The binder covers a surface of a GIY-YIG domain-containing protein that is made of β-strand residues, parts of two helices and the adjoining loops, including the C-terminal tail. Hydrophobic and charged side chains lie close together there. The binder is a nanobody (VHH) of 124 residues, numbered sequentially along the chain rather than by an antibody scheme. All structures and outcomes here come from a prediction model, and real binding may differ.

Target sequence: MNYTYILRCRDGSLYTGWTNNLEKRLACHNEGKGAKYTRARRPVELAYYETFQTKEEAMRREWEIKRMTRAGKILLIEKQWKSGKK

Starting nanobody: EVQLVESGGGVVQPGRSLRLSCAASGFTLSYFSMHWVRQAPGKGLEWIGNIGVSGSTNYNPSLKSLVTISRDDSTNTLYLQMNSLRAEDTAIYYCARSLFAGPSYYYLNFLDSWGKGTLVTVSS

The predicted pose of the binder on its target:
């Protein structure tokens, strides 16, 4: 499976990425091997993800989310959290 | 291989305190949201609380005055401190890992790795 995800960084900023392995990628970010942006803002936590059959779909979604405002990303996060409450 | 091993359970008298440990291997514990969950005899799973990546803790409101969750990054170990134990605290206590760091009310939906549990019996 392929994933598009949002991390919440220590300073409250949001980082968007894609991966084929959420667990490995989250660990990679927190080890300081993921991206320069997140390395400087560790620890990071997984706030949101979407699942896709292909990497191309996940990469397209990553691009779409990166173009969103912070408020738009927060709405995605909150919607997912509310759906998990049930 | 991801493994979680709870220890520190046993028989304790009411009113006493007990600290449970959860040794993690195969992953760095502090990179994940870590949870404690219990199951009393004949009952369903009850979420106790979590410690997030940032070190912040959230607790089940009915238990928050009785429990404290902590971790030791140098030994890759999660802890549950329980105080003023009562007979109703008799249960199997599990530690569990989550990839997702959502609010406390998402607690069981994202638990992907569980220990085998340690039994705590509170009895005179």
């Amino acid at each position: 499976m392929n994933y598009t995800y949002i991390l919440r960084c220590r300073d409250g900023s949001l980082y968007t990425g894609w991966t084929n392995n959420l667990e490995k990628r989250l660990a990679c970010h927190n080890e300081g091997k993921g991206a320069k942006y997140t390395r400087a803002r560790r620890p990071v936590e997984l706030a949101y993800y979407e699942t896709f059959q292909t990497k191309e779909e996940a990469m397209r979604r990553e691009w779409e989310i990166k173009r969103m405002t912070r408020a738009g990303k927060i709405l995605l996060i909150e919607k997912q959290w509310k759906s998990g409450k049930k | 291989e991801v493994q979680l091993v709870e220890s520190g359970g046993g028989v304790v008298q009411p009113g006493r305190s007990l600290r449970l440990s959860c040794a993690a291997s195969g992953f760095t514990l502090s990179y994940f949201s870590m949870h404690w969950v219990r199951q009393a005899p004949g009952k369903g799973l009850e979420w106790i609380g979590n410690i997030g990546v940032s070190g912040s803790t959230n607790y089940n409101p009915s238990l928050k005055s009785l429990v404290t969750i902590s971790r030791d990054d140098s030994t890759n170990t999660l802890y549950l401190q329980m105080n003023s134990l009562r007979a109703e605290d008799t249960a199997i206590y599990y530690c569990a890992r989550s990839l997702f760091a959502g609010p406390s009310y998402y607690y069981l939906n994202f638990l992907d790795s569980w220990g085998k549990g340690t039994l705590v019996t509170v009895s005179s």

Each variant is compared with the parent sequence it is made from, the best design up to that point. The first parent is the starting nanobody, which the model cannot place on the target with confidence.

Y31H in CDR1 with Y106E in CDR3 gives a predicted loss. One tyrosine becomes a smaller, more polar ring and the other an acid. Neither parent nor variant has a reliable pose, so contacts cannot explain the result.

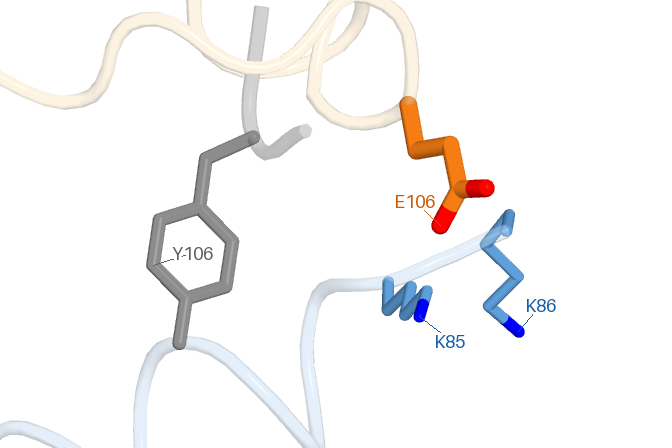
Y106E near target K85 and K86, with the parent laid onto the variant's pose; in close-ups the old side chain is gray, the new one orange and target residues blue. These views use one predicted model apiece and draw its polar contacts as dashes; the discussion ignores those that don't recur across predictions.

Y106R on its own leaves the prediction about the same. The long, positively charged side chain finds no lasting partner on the target, and the parent sequence keeps its tyrosine.

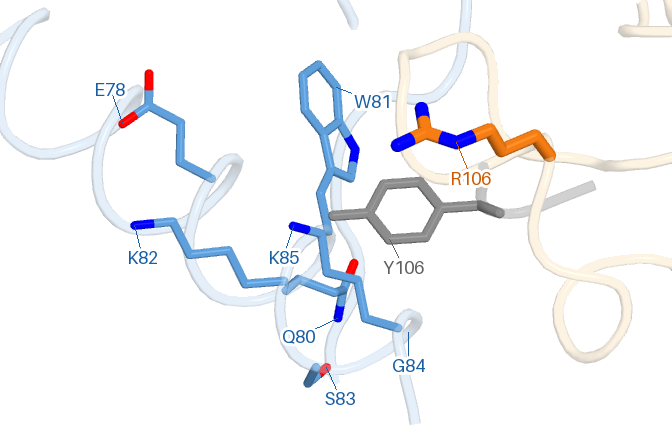
Y106R with target E78 and the stretch from Q80 to K85.

Pairing Y31L with Y106W brings a predicted loss. CDR1 gives up an aromatic ring while CDR3 receives a larger one. The nanobody's placement stays uncertain, and the effects of the two mutations cannot be separated.

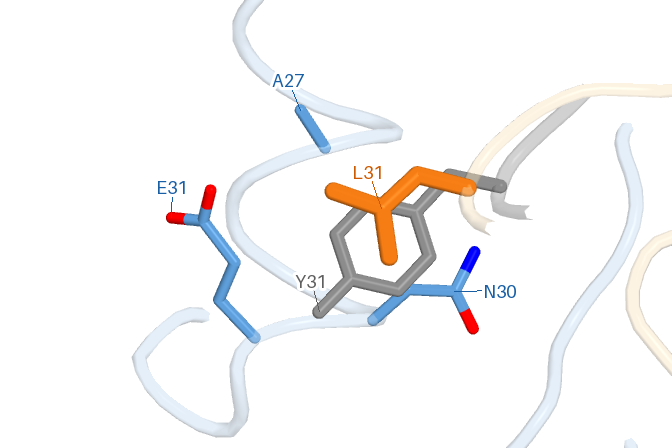
Y31L beside target A27, N30 and E31.

Y31S with P103Y is a predicted loss. Serine removes most of the side chain at binder position 31, and tyrosine replaces a proline that restricts the CDR3 backbone. There is still no dependable interface from which to read a cause.

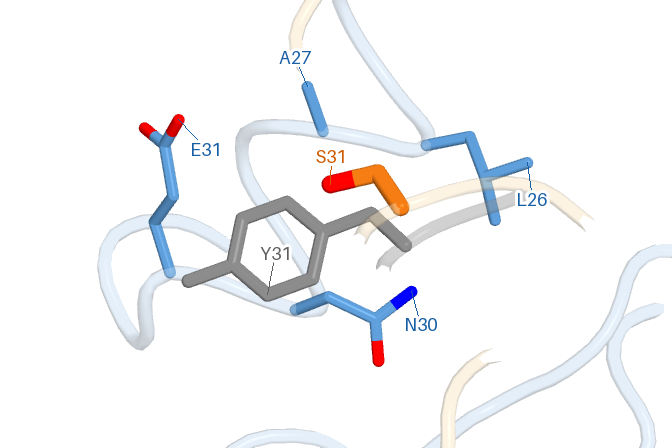
Y31S beside target L26, A27, N30 and E31.

G52R, in CDR2, produces a predicted gain. The nanobody now takes a defined pose, in which the new arginine forms a salt bridge with E45 on a target strand. It also comes close to target R8, a like charge. Glycine has no side chain to offer the acid, so the new charge pair plausibly fixes the binder in place and outweighs any repulsion. G52R enters the parent sequence.

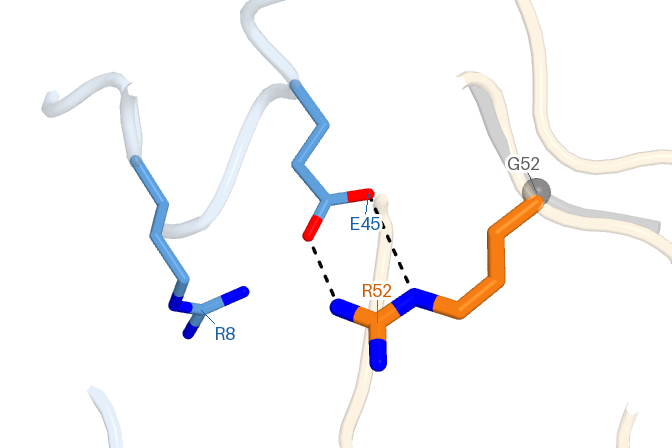
G52R with target R8 and E45.

Y31G causes a large predicted loss. In the parent, this CDR1 tyrosine lies against A27, N30 and E31 on a target helix; with glycine, the model is no longer sure where the nanobody sits. The ring probably supplies a broad packing surface that the pose needs, and glycine may also loosen the loop.

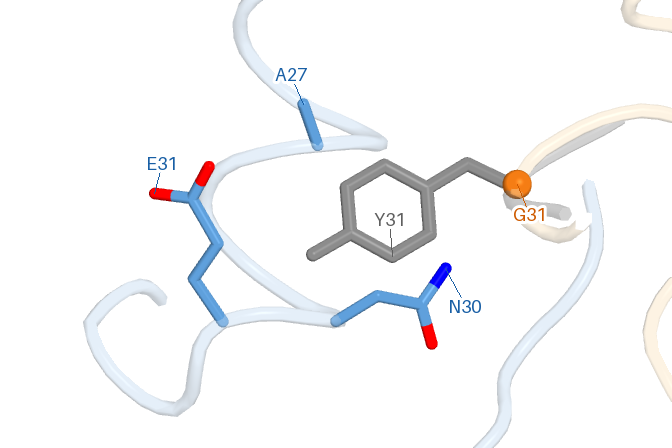
Y31G facing target A27, N30 and E31.

With Y105G in CDR3, the prediction is essentially unchanged. The tyrosine only grazes target W81, and glycine makes no persistent contact, so this ring seems dispensable. The backbone of binder A101 picks up a hydrogen bond to target R8 without a net benefit, and the mutation is not kept.

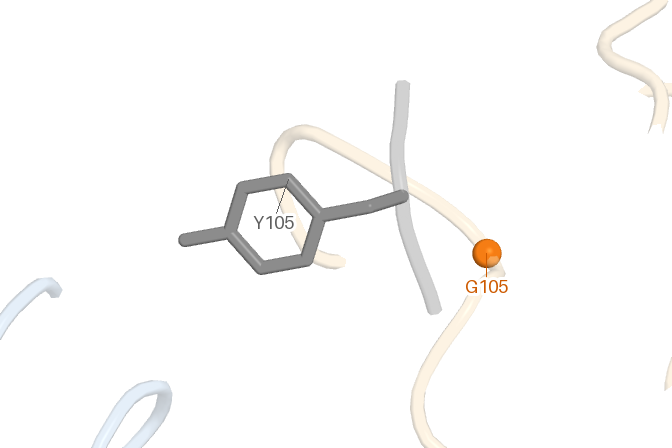
Y105G, with the parent laid onto the variant's pose and no target residue near enough to draw.

R97G and Y105F, both in CDR3, together give a large predicted loss. The parent's R97 forms a salt bridge with E23 on a target helix, and the variant has no trustworthy pose. Since binder position 105 tolerates even glycine, removing the arginine is the likelier cause, though this variant does not isolate it.

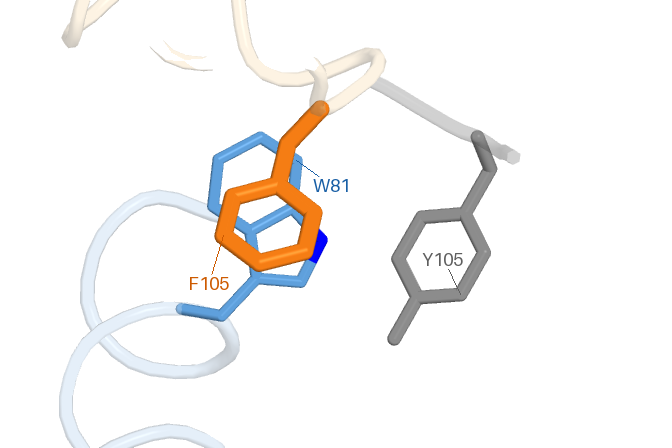
Y105F near target W81, with the variant laid onto the parent's pose.

Combining R52K with A101I results in a predicted loss. Lysine rests against target E45 but does not reproduce arginine's salt bridge. Isoleucine, in CDR3, keeps the backbone hydrogen bond with target L46 and extends its packing from E45 to L46 and A47. Elsewhere, binder F100 loses contact with target L46 and binder F110 with target W81, while binder D112 approaches the like charge of target E23. Positive charge alone may not replace arginine's reach and forked tip, but the bulkier isoleucine could also be displacing CDR3.

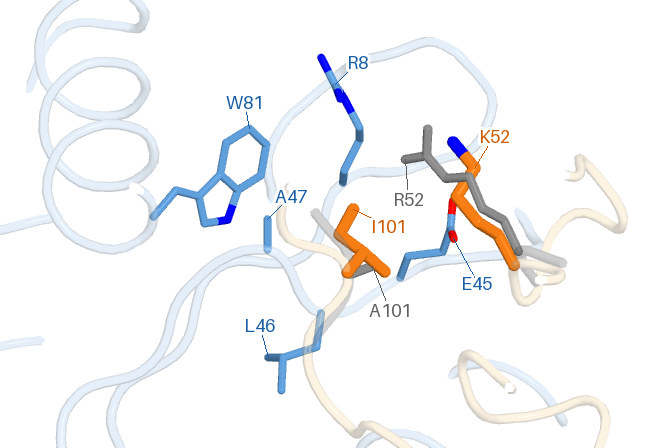
R52K and A101I among target R8, E45, L46, A47 and W81.

R97I alone leads to a large predicted loss. Isoleucine cannot form the salt bridge with target E23, and confidence in the whole pose disappears. Both replacements of this arginine end the same way, which suggests that the charge pair is an anchor for which hydrophobic bulk is no substitute.

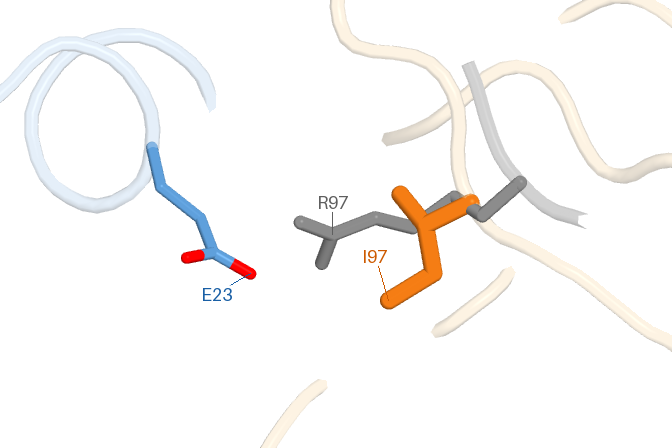
R97I next to target E23.

For Y31L with R52N, the outcome is a large predicted loss. The variant gives up both the ring against target A27, N30 and E31 and the charge that pairs with target E45, and it cannot be placed reliably. Leucine lacks a flat face, and asparagine is short and neutral, so either could be responsible.

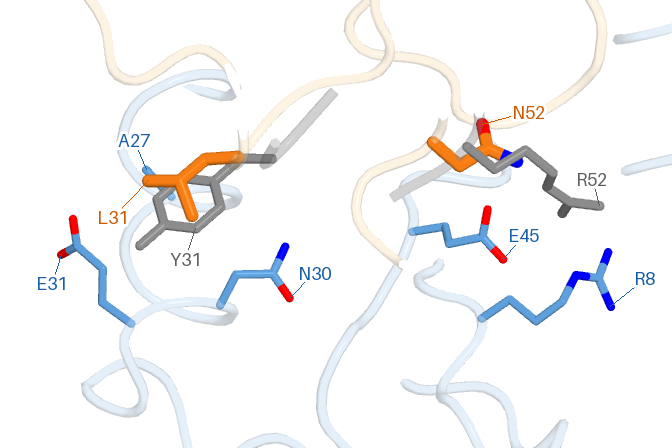
Y31L and R52N with target R8, A27, N30, E31 and E45.

F100L, in CDR3, yields a large predicted gain. Leucine touches the same target residues as phenylalanine: L46, A47, Y48 and Y49 on the strand, and Q80 and W81 on the C-terminal helix. Binder L99 meanwhile loses its packing against target E23. These contacts do not explain the gain, although a smaller, branched side chain may fit between strand and helix with less strain. The parent sequence takes up F100L.

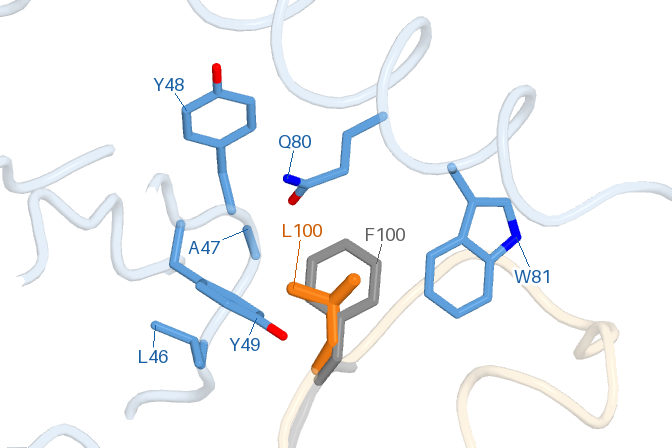
F100L amid target L46 to Y49, Q80 and W81.

V53A in CDR2 with A101S in CDR3 gives a predicted gain. Valine packs against target P43 and E45, whereas alanine only brushes P43, V44 and E45. Serine retains the packing on target E45 and the backbone pairing with L46, and adds a hydrogen bond to E45 and another from its backbone to target R8. Binder S104 gains a hydrogen bond to target W81 as binder P103 loses touch with it. A small hydroxyl donor seems well suited beside the acid, but the alanine may contribute too. Both mutations are carried forward.

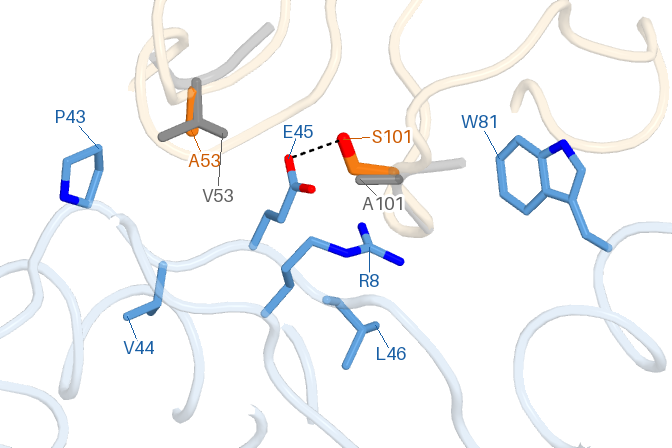
V53A and A101S with target R8, P43 to L46 and W81.

L100H with S104F shows a large predicted loss. Histidine hydrogen-bonds to target Q80 and the backbone of A47, but keeps leucine's packing only on A47 and Y49, leaving L46 and Y48. Phenylalanine trades serine's hydrogen bond to target W81 for packing. Binder L99 also lets go of target L46, and binder S101 of target R8. A polar ring probably suits this partly hydrophobic site poorly despite its new bonds, though S104F may share the cost.

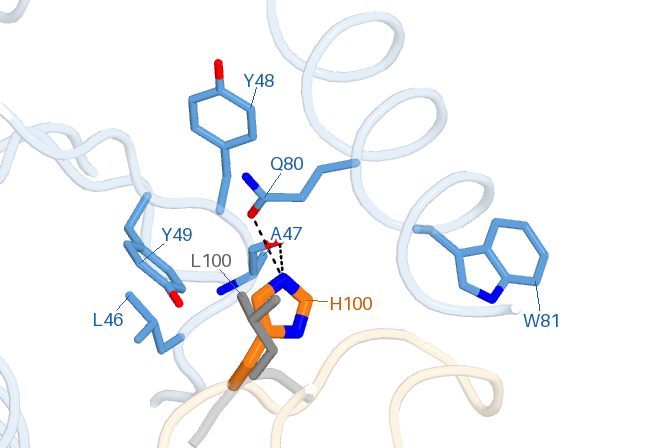
L100H amid target L46 to Y49, Q80 and W81.

S101D and Y106Q together bring a large predicted loss. Aspartate preserves the backbone pairing with target L46 but puts a negative charge beside target E45, where serine made a hydrogen bond. Glutamine still packs against target W81 and adds a bond to its backbone. Binder S104 loses its bond to target W81, and binder Y107 its contact with target G84. Repulsion between the acids is the simplest inference, although neither mutation is tested alone.

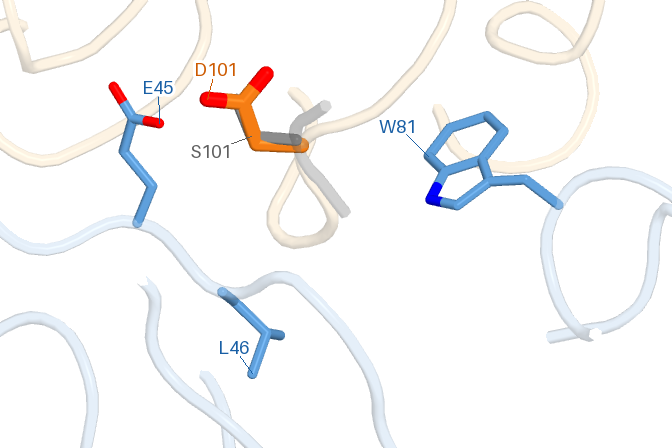
S101D with target E45, L46 and W81.

Y31F with L99I makes no appreciable difference to the prediction. Phenylalanine covers target A27, N30 and E31 as tyrosine does, suggesting that the ring matters more than the hydroxyl. Isoleucine, in CDR3, maintains the packing on target L22 and L46 and also reaches E23. The parent sequence stays as it is.

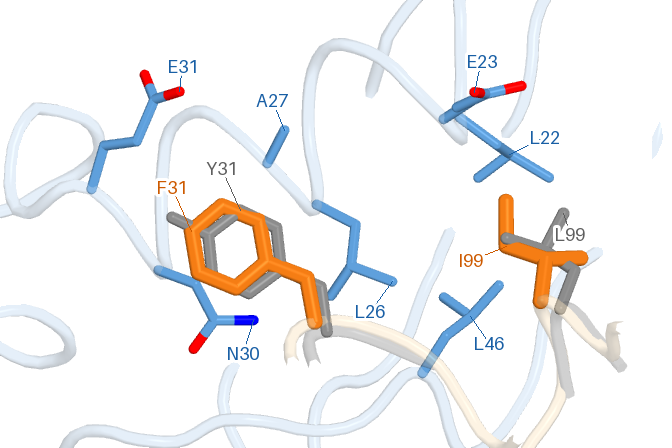
Y31F and L99I with target L22, E23, L26, A27, N30, E31 and L46.

S33P, in CDR1, is predicted to be about neutral. Neither serine nor proline engages the target consistently. Binder R97 gains packing on target E23, while binder L99 loses target L46 and binder S101 its backbone bond to target R8. These shifts bring no net advantage, and serine stays.

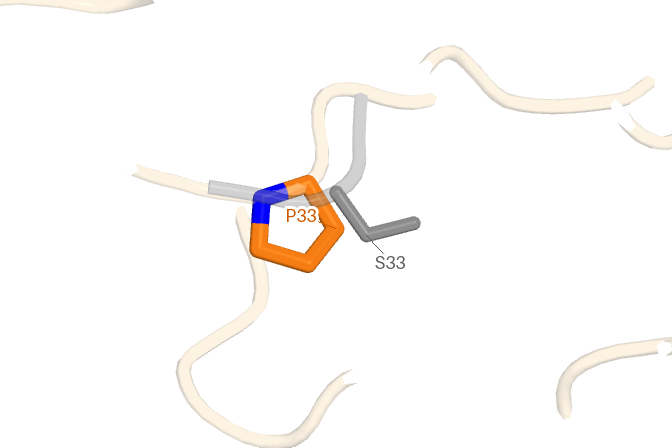
S33P, with no target residue close enough to be shown.

G102Y with S104T produces a predicted gain. Glycine only skims target R8 and W81, whereas tyrosine packs against W81 and hydrogen-bonds to the backbone of target A47. Threonine also packs on that tryptophan and bonds to it through its own backbone. Binder P103 returns to target W81, and binder R52 and S54 add packing and a backbone hydrogen bond, respectively, at target E45. CDR3 appears to enclose the tryptophan more fully, though the share of each mutation is unknown. Both are kept.

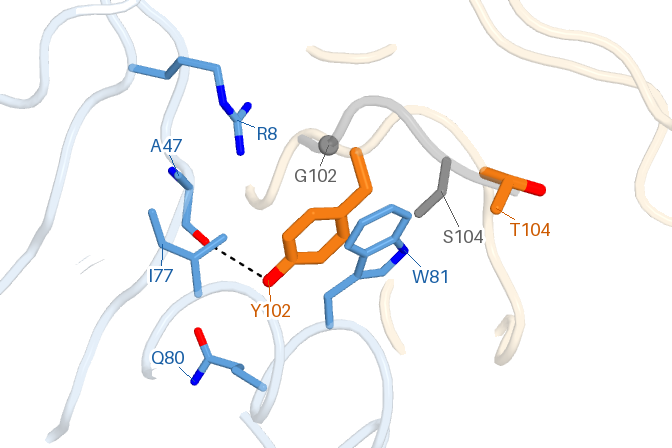
G102Y and S104T with target R8, A47, I77, Q80 and W81.

The best design overall carries G52R, V53A, F100L, A101S, G102Y and S104T. It shows a large predicted gain over the starting nanobody, and its interface is modelled with confidence.

Final nanobody: EVQLVESGGGVVQPGRSLRLSCAASGFTLSYFSMHWVRQAPGKGLEWIGNIRASGSTNYNPSLKSLVTISRDDSTNTLYLQMNSLRAEDTAIYYCARSLLSYPTYYYLNFLDSWGKGTLVTVSS

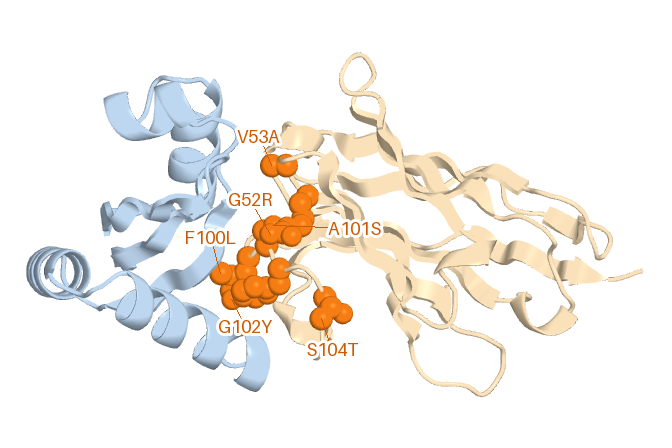
The whole final complex, with the target pale blue, the binder pale orange and side chains that differ from the start as orange spheres.

The predictions favor a binder that meets two target acids with arginines, R52 at target E45 and R97 at target E23. They favor tyrosine or phenylalanine at binder position 31, against target A27, N30 and E31, and accept leucine or isoleucine at 99, against target L22 and L46. Along the target strand from L46 to Y49, binder position 100 does best with leucine. Binder position 101 pairs its backbone with target L46 and appears to suit a small, uncharged side chain such as serine. Binder Y102, P103, T104 and Y106 gather around target W81, while binder Y107, N109 and F110 follow the target's tail.

The changes to avoid are removing either arginine or stripping the ring from binder position 31. Paired mutations also argue, less firmly, against a polar ring at 100 and an acidic or bulky side chain at 101. Binder positions 33 and 105 make little or no contact, and the single mutations tried there offer no predicted gain.